The target is the pentacotripeptide-repeat region of a PRORP domain-containing protein from Phaseoleae.

Target sequence: MPISTRNVVAWNVMISGHAKRGHYQEALAFFRQMSKHGVKSSRSTLASVLSAIASLAALHHGFLVHALAIKQGFDSSIYVASSLINMYGKCAMLDAARQVFDAISHKNLIVWNTMLGIYSQNVYLSNVMELFSDMTICGVHPDEFTYKL

Starting binder sequence: MKLSKESKKFLKKAMKIYKKYLPEEQFKMAKPPFKAFLEEEDDDELVIEFVEYMKAYLSRYYPRIKKYISEEDFKEMDDQIDELLEEYKEEEEE

In silico complex, binder last:
């Protein structure tokens, strides 16, 4: 794929397209090829792959992508961090999701809502209440998404 | 397909090193990715990459666990993983 090895957007479209069609293994295979050819992953690419991994509950692949995000300096990006939290939540790794959450220096509403959603969907009511309290203490005000969780 | 016996042995040795040095709570977080790899993965080529990425992961989160594991013990753990990786890589170069 000579053109796509030089164009991050083309790689992302291929990965996203496969993930959207439920071809999660193919999306992951394309991502591995992208990495092996030295093509730098974008935040969008990592999010797309993490979405596919979450759907597969493929924990070890999620861990590999997490480590790659760390090596590329994207693990502190709100966009990538939220995708990681969601992936770990789907893999029933709530402590790992919380570790990613705790490592974010300046959490916005999206990050708080993502972590709340993970706890709520897994019926961890005491964790939901604790996190909601911490959110308020940190000066982040709940919105309509927060109350729907 | 399944991972080779050599790959499984390598991953289990890595897990033993992590179990020896990491506090129980931190090992509980590291163990599930290893188990998932052993149970679900069939690509022997990912074994080295997985352990190298575990090293990077632990290094990134060391500041959060440094009250549970001394810097000296963390380095010794990391050195033992490096030795294991080099031994395994030499065996794969045949």
């Amino acid at each position: 794929m000579p053109i796509s090895t030089r164009n991050v957007v083309a790689w992302n479209v291929m990965i996203s397209g496969h993930a959207k069609r439920g071809h999660y293994q193919e999306a992951l295979a394309f991502f591995r090829q992208m990495s092996k050819h030295g093509v730098k992953s974008s935040r969008s690419t990592l999010a797309s792959v993490l979405s596919a991994i979450a759907s597969l509950a493929a924990l070890h692949h999620g861990f590999l992508v997490h480590a790659l995000a760390i090596k590329q300096g994207f693990d502190s990006s709100i966009y990538v961090a939220s995708s990681l939290i969601n992936m770990y939540g789907k893999c029933a790794m709530l402590d790992a999701a919380r570790q990613v959450f705790d490592a974010i220096s300046h959490k916005n509403l999206i990050v708080w809502n993502t972590m709340l959603g993970i706890y709520s969907q897994n019926v961890y009511l005491s964790n939901v209440m604790e996190l909601f309290s911490d959110m308020t203490i940190c000066g982040v005000h709940p919105d309509e998404f927060t109350y729907k969780l | 397909m399944k991972l080779s016996k050599e790959s499984k042995k390598f991953l289990k040795k890595a897990m033993k090193i992590y179990k020896k040095y990491l506090p129980e709570e931190q090992f509980k977080m590291a163990k599930p990715p290893f188990k998932a790899f052993l149970e679900e993965e069939d690509d022997d080529e990912l074994v080295i990459e997985f352990v190298e990425y575990m090293k990077a992961y632990l290094s990134r989160y060391y500041p959060r666990i440094k009250k549970y594991i001394s810097e000296e013990d963390f380095k010794e753990m990391d050195d033992q993983i490096d030795e294991l990786l080099e031994e395994y890589k030499e065996e794969e170069e045949e």

None of these binders has been made or tested, and every structure and binding effect described is a prediction.

The first variant changes binder Tyr57 to Phe, and it is a poorer predicted binder than the starting design, which serves as the reference. Tyr57, in the binder's third helix, packs against target Phe63 and His66 and forms a hydrogen bond with target Gln99. The variant cannot be placed on the target with confidence, so its contacts are unknown. Since Phe keeps the ring and lacks only the hydroxyl group, the result suggests that the bond to Gln99 matters. Tyr57 is retained.

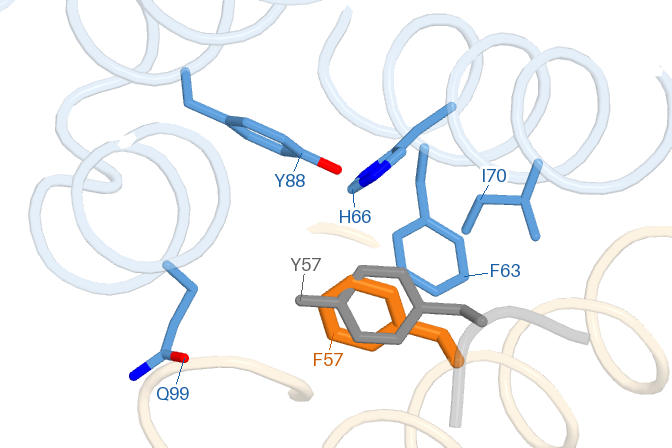
Binder Tyr57 to Phe, with the old side chain in gray, the new one in orange, and target residues including Phe63, His66 and Gln99 in blue. In every panel, a dashed line is a polar contact in that particular model; only those that persist from model to model count as bonds in the text.

Substituting binder Glu41 to Lys also gives a variant that is inferior by the score. Glu41 lies in the loop between the second and third helices, where it rests against target His60 and hydrogen bonds to it. No reliable arrangement of the complex emerges with Lys. The substitution reverses the charge near target Arg32 and removes a hydrogen-bond acceptor, either of which could be costly. The reference is unchanged.

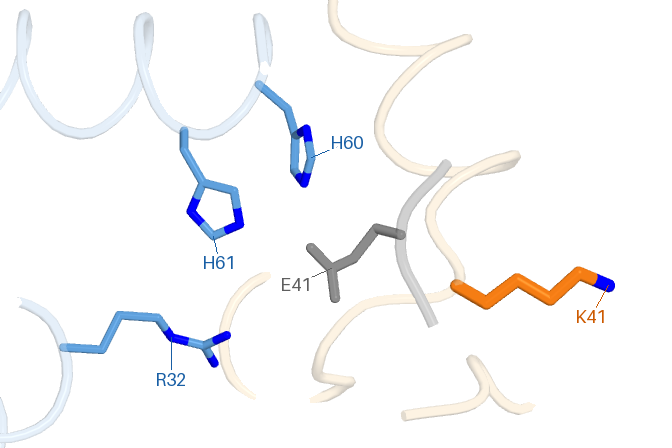
Binder Glu41 to Lys, shown with target Arg32, His60 and His61.

At the same binder position, Glu41 to Ile yields a much poorer predicted binder. The binding geometry is again uncertain. Ile carries no positive charge, so repulsion cannot account for both results. What Lys and Ile share is the absence of a carboxylate, which probably suits this polar patch around target His60 and Arg32. Glu41 stays.

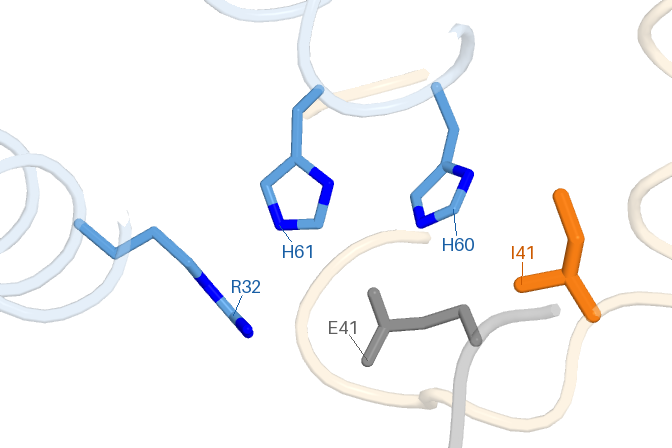
Binder Glu41 to Ile beside target Arg32, His60 and His61.

With binder Tyr57 to Leu, the variant is inferior to the reference by the score. Leu is hydrophobic, but it offers neither a flat ring to lay against target Phe63 and His66 nor a hydroxyl for target Gln99. The model finds no dependable placement for it. Taken with the Phe variant, this implies that nonpolar bulk alone is insufficient here, and the tyrosine is kept.

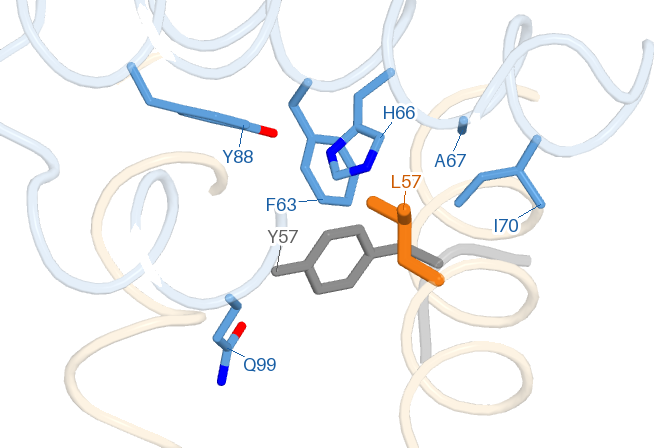
Binder Tyr57 to Leu among target residues including Phe63, His66, Ile70 and Gln99.

The next substitution, Met29 to His in the binder's second helix, makes a poorer predicted binder. Met29 lies against Asp95 and Gln99 on a helix of the target. The His variant has no well-defined position on the target, so any explanation is tentative. A rigid, polar ring may fit badly where a nonpolar side chain has been resting on the helix surface. The substitution is discarded.

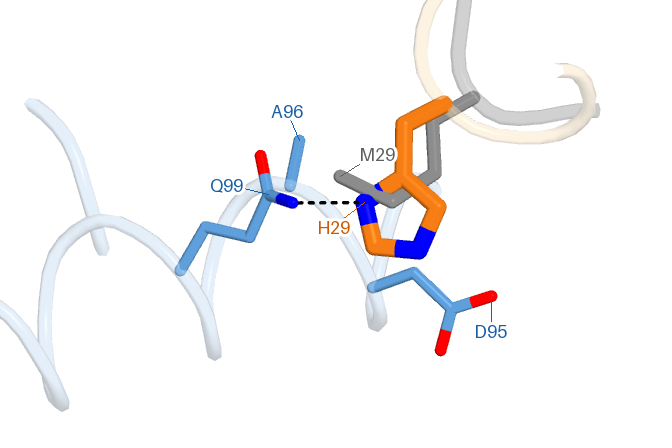
Binder Met29 to His, with target Asp95, Ala96 and Gln99.

Changing binder Met29 to Ile produces a better predicted binder. Ile keeps the packing against target Asp95 and Gln99 and also reaches target Ala96, whose methyl group is a natural partner for a branched hydrocarbon side chain. Nearby, binder Gln26 gains a hydrogen bond to target Gln99. The benefit may come from the added packing, the new bond or both. This variant becomes the reference.

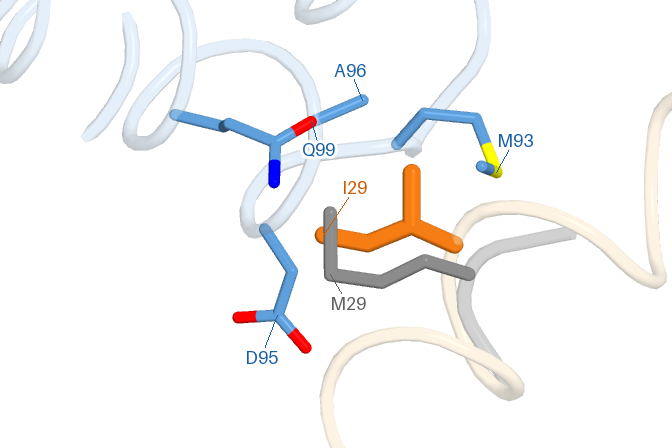
Binder Met29 to Ile, with target Met93, Asp95, Ala96 and Gln99.

One turn along the same helix, binder Pro33 to Ile is far superior by the score. Pro33 packs against target Leu59 and Phe63. Ile maintains both contacts and extends to target Met93, so it touches three hydrophobic side chains. Fuller coverage of this patch is a plausible source of the gain. Replacing proline also restores a backbone NH group, which may steady the helix. Although binder Phe50 loses contact with target Leu64 in this model, Ile33 joins Ile29 in the reference.

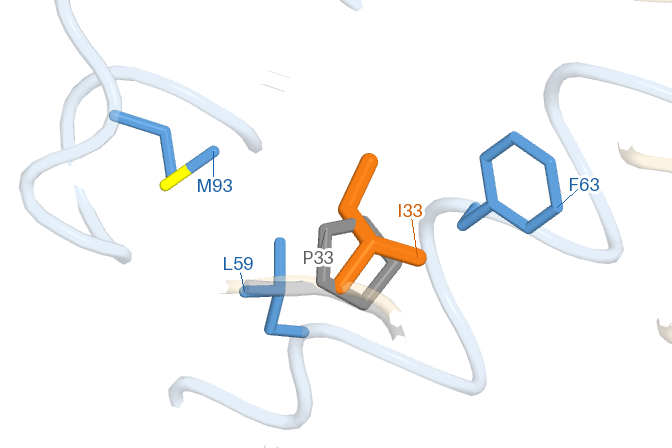
Binder Pro33 to Ile, shown with target Leu59, Phe63 and Met93.

Two substitutions in the binder's third helix, Ala56 to Val and Arg64 to Gln, together give a better predicted binder. Ala56 only grazes target Ile70, whereas the larger Val packs against both Ile70 and Lys71. Binder Arg64 hydrogen bonds to the backbone of target Asp102 and lies against Asp102 and Ala103. The shorter, neutral Gln instead bonds to target Gln99, including its backbone, as an amide able to donate and accept hydrogen bonds is well equipped to do. Elsewhere, binder Ile29 loses its packing with target Gln99, and binder Tyr57 a contact with target Ile70. Neither substitution is examined alone, so the gain cannot be assigned to one of them. Both pass into the reference.

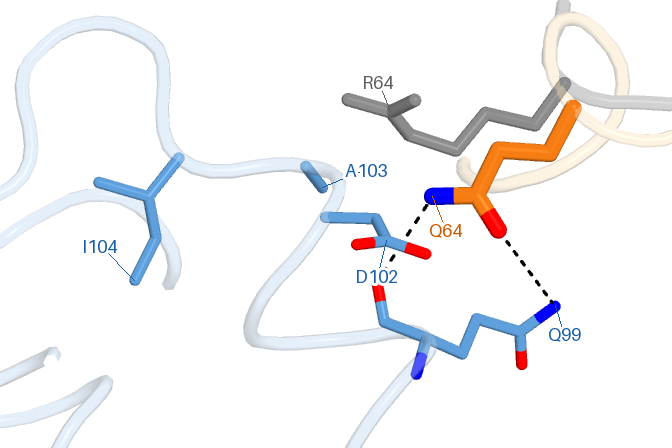
Binder Arg64 to Gln, with target Gln99, Asp102, Ala103 and Ile104.

The variant combining binder Leu38 to Ile and Glu40 to Asn is about level with the reference by the score. Both positions are toward the end of the second helix. Residue 38 makes no lasting contact with the target as either Leu or Ile, and residue 40 merely brushes target His60 as either Glu or Asn. The hydrogen bond from binder Glu41 to target His60 disappears without evident cost, so that bond alone is unlikely to explain the earlier preference for Glu41. Neither substitution is kept.

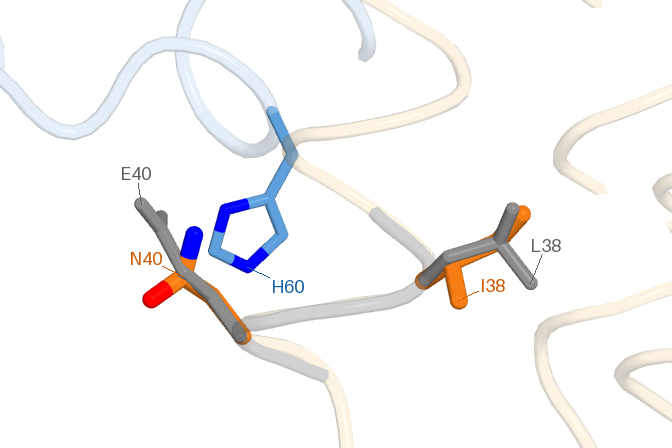
Binder Glu40 to Asn and Leu38 to Ile, with target His60.

Binder Glu25 to Arg leaves predicted binding essentially unchanged. Glu25, in the second helix, places a negative charge close to target Asp95. Arg removes this pairing of like charges, but it hardly touches Asp95 and forms no salt bridge. The repulsion is probably weak, as it often is at the edge of an interface, where water screens charges. The reference keeps Glu25.

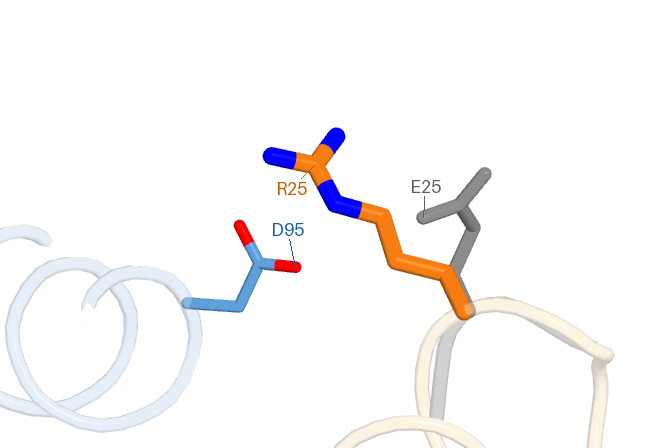
Binder Glu25 to Arg near target Asp95.

A poorer predicted binder results from binder Ile29 to Glu. Ile packs against target Asp95 and Ala96. Glu still lies against Asp95 and makes a hydrogen bond to the backbone of Ala96, but it gives up the packing on Ala96 and brings its own negative charge close to Asp95. Other contacts shift as well. Binder Gln26 loses its bond to target Gln99, and binder Ala36 leaves target Leu59. Meanwhile binder Glu41 bonds to target His61, binder Asp43 forms a salt bridge with target Lys36, and binder Leu46 meets target Leu64. These gains evidently do not compensate. As with His, a polar group seems ill suited to position 29, and Ile remains.

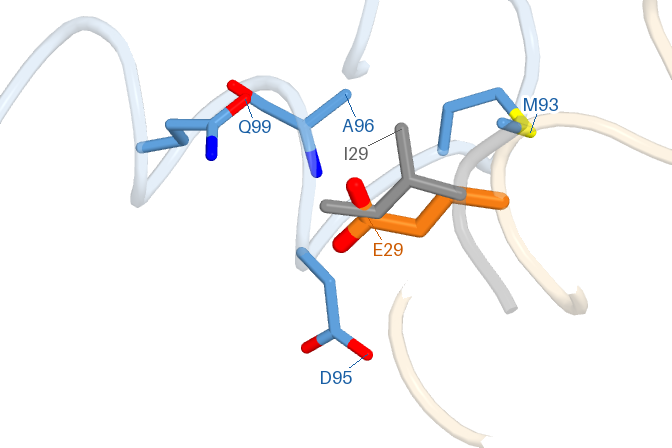
Binder Ile29 to Glu, with target Met93, Asp95, Ala96 and Gln99.

For binder Phe50 to Met, in the third helix, the variant is neither superior nor inferior by the score. The Phe ring packs against target Phe63 and Leu64, both of which the slimmer Met only skims. Binder Phe37 now contacts target Leu64 and binder Ile29 regains target Gln99, while the bond from binder Glu41 to target His60 is lost. Neighbouring residues may be making up for the missing ring. Phe50 is retained.

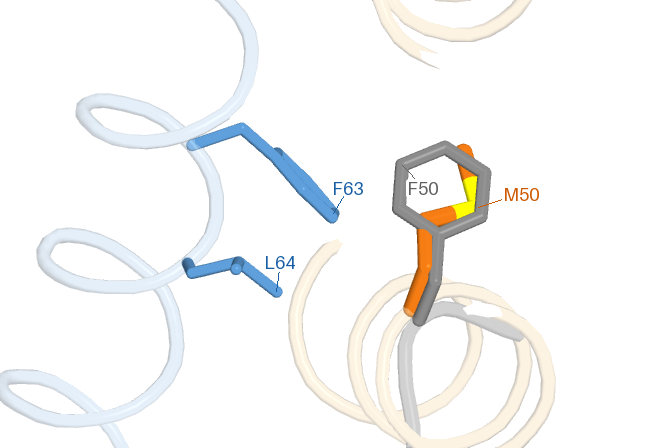
Binder Phe50 to Met, shown with target Phe63 and Leu64.

Reversing a charge with binder Glu40 to Lys gives a comparable predicted binder. Lys, like Glu, has only a glancing contact with target His60, and binder Glu41 again loses its hydrogen bond to that histidine. The same substitution is unfavorable at position 41, which suggests that residue 40, although adjacent, is too loosely engaged for its charge to matter. The reference stands.

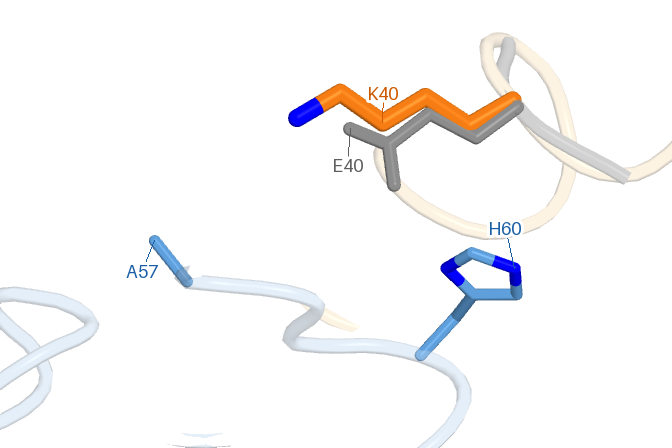
Binder Glu40 to Lys, with target Ala57 and His60.

Binder Glu40 to Met is likewise on a par with the reference by the score. Met does pack against target His60, which Glu scarcely reaches. Binder Ala36 also meets His60, binder Phe37 meets target Leu64, and binder Ile29 meets target Gln99, while the bond from binder Glu41 to His60 is absent. The contacts do not reveal why this extra packing brings no benefit, and Met40 is not adopted.

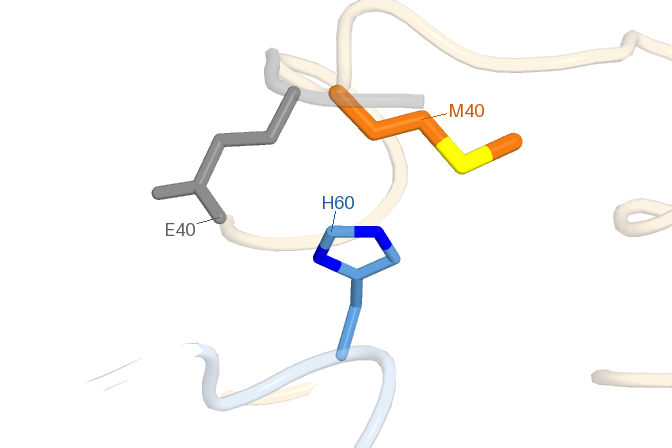
Binder Glu40 to Met beside target His60.

Restoring the original residue with binder Ile29 to Met makes an equivalent predicted binder. Met packs against target Asp95 and Ala96, as Ile does, and also against target Gln99, but binder Gln64 loses a hydrogen bond to Gln99. The earlier advantage of Ile thus appears to depend on the surrounding sequence. Met now reaches Ala96, which it does not in the starting design, and this may be why the two are interchangeable. The reference keeps Ile29.

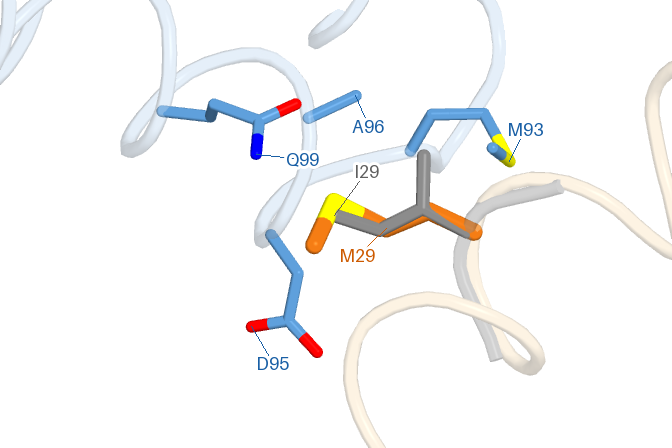
Binder Ile29 to Met, with target Met93, Asp95, Ala96 and Gln99.

The best design overall carries Met29 to Ile, Pro33 to Ile, Ala56 to Val and Arg64 to Gln. It is a far better predicted binder than the starting design, and its interface is modelled with confidence.

Final binder sequence: MKLSKESKKFLKKAMKIYKKYLPEEQFKIAKPIFKAFLEEEDDDELVIEFVEYMKVYLSRYYPQIKKYISEEDFKEMDDQIDELLEEYKEEEEE

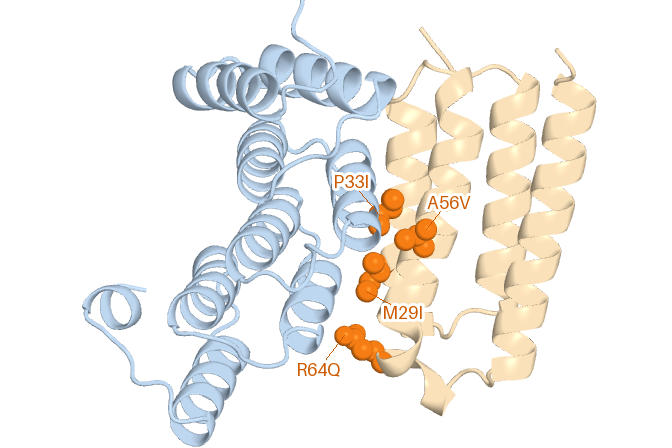
The final complex, with the target in pale blue, the binder in pale orange, and side chains that differ from the start as orange spheres.

The predictions favor a binder that covers the target's hydrophobic helical face and supplies polar partners around it. Binder Ile33, the source of the largest gain, lies on target Leu59 and Phe63, and binder Phe50, Tyr53 and Met54 extend the packing across target Phe63, Leu64 and Ala67. Binder position 29 favors a nonpolar side chain, Ile or Met, against target Asp95 and Ala96. Binder Val56, packing on target Ile70 and Lys71, and Gln64, bonding to target Gln99, are favored as a pair.

Among the polar contacts, binder position 57 favors Tyr, with a ring for target Phe63 and His66 and a hydroxyl for target Gln99. Binder position 41 favors Glu, which in the final model bonds to target His60 and forms a salt bridge with target Arg32. Further salt bridges join binder Lys28 to target Asp95 and binder Arg60 to target Asp75, and binder Tyr61 bonds to target His66, although no variant probes these residues.

In the binder, the predictions argue against Phe or Leu at 57, Lys or Ile at 41, His or Glu at 29, and keeping Pro at 33. The substitutions tried at 25, 38, 40 and 50 make little difference to predicted binding.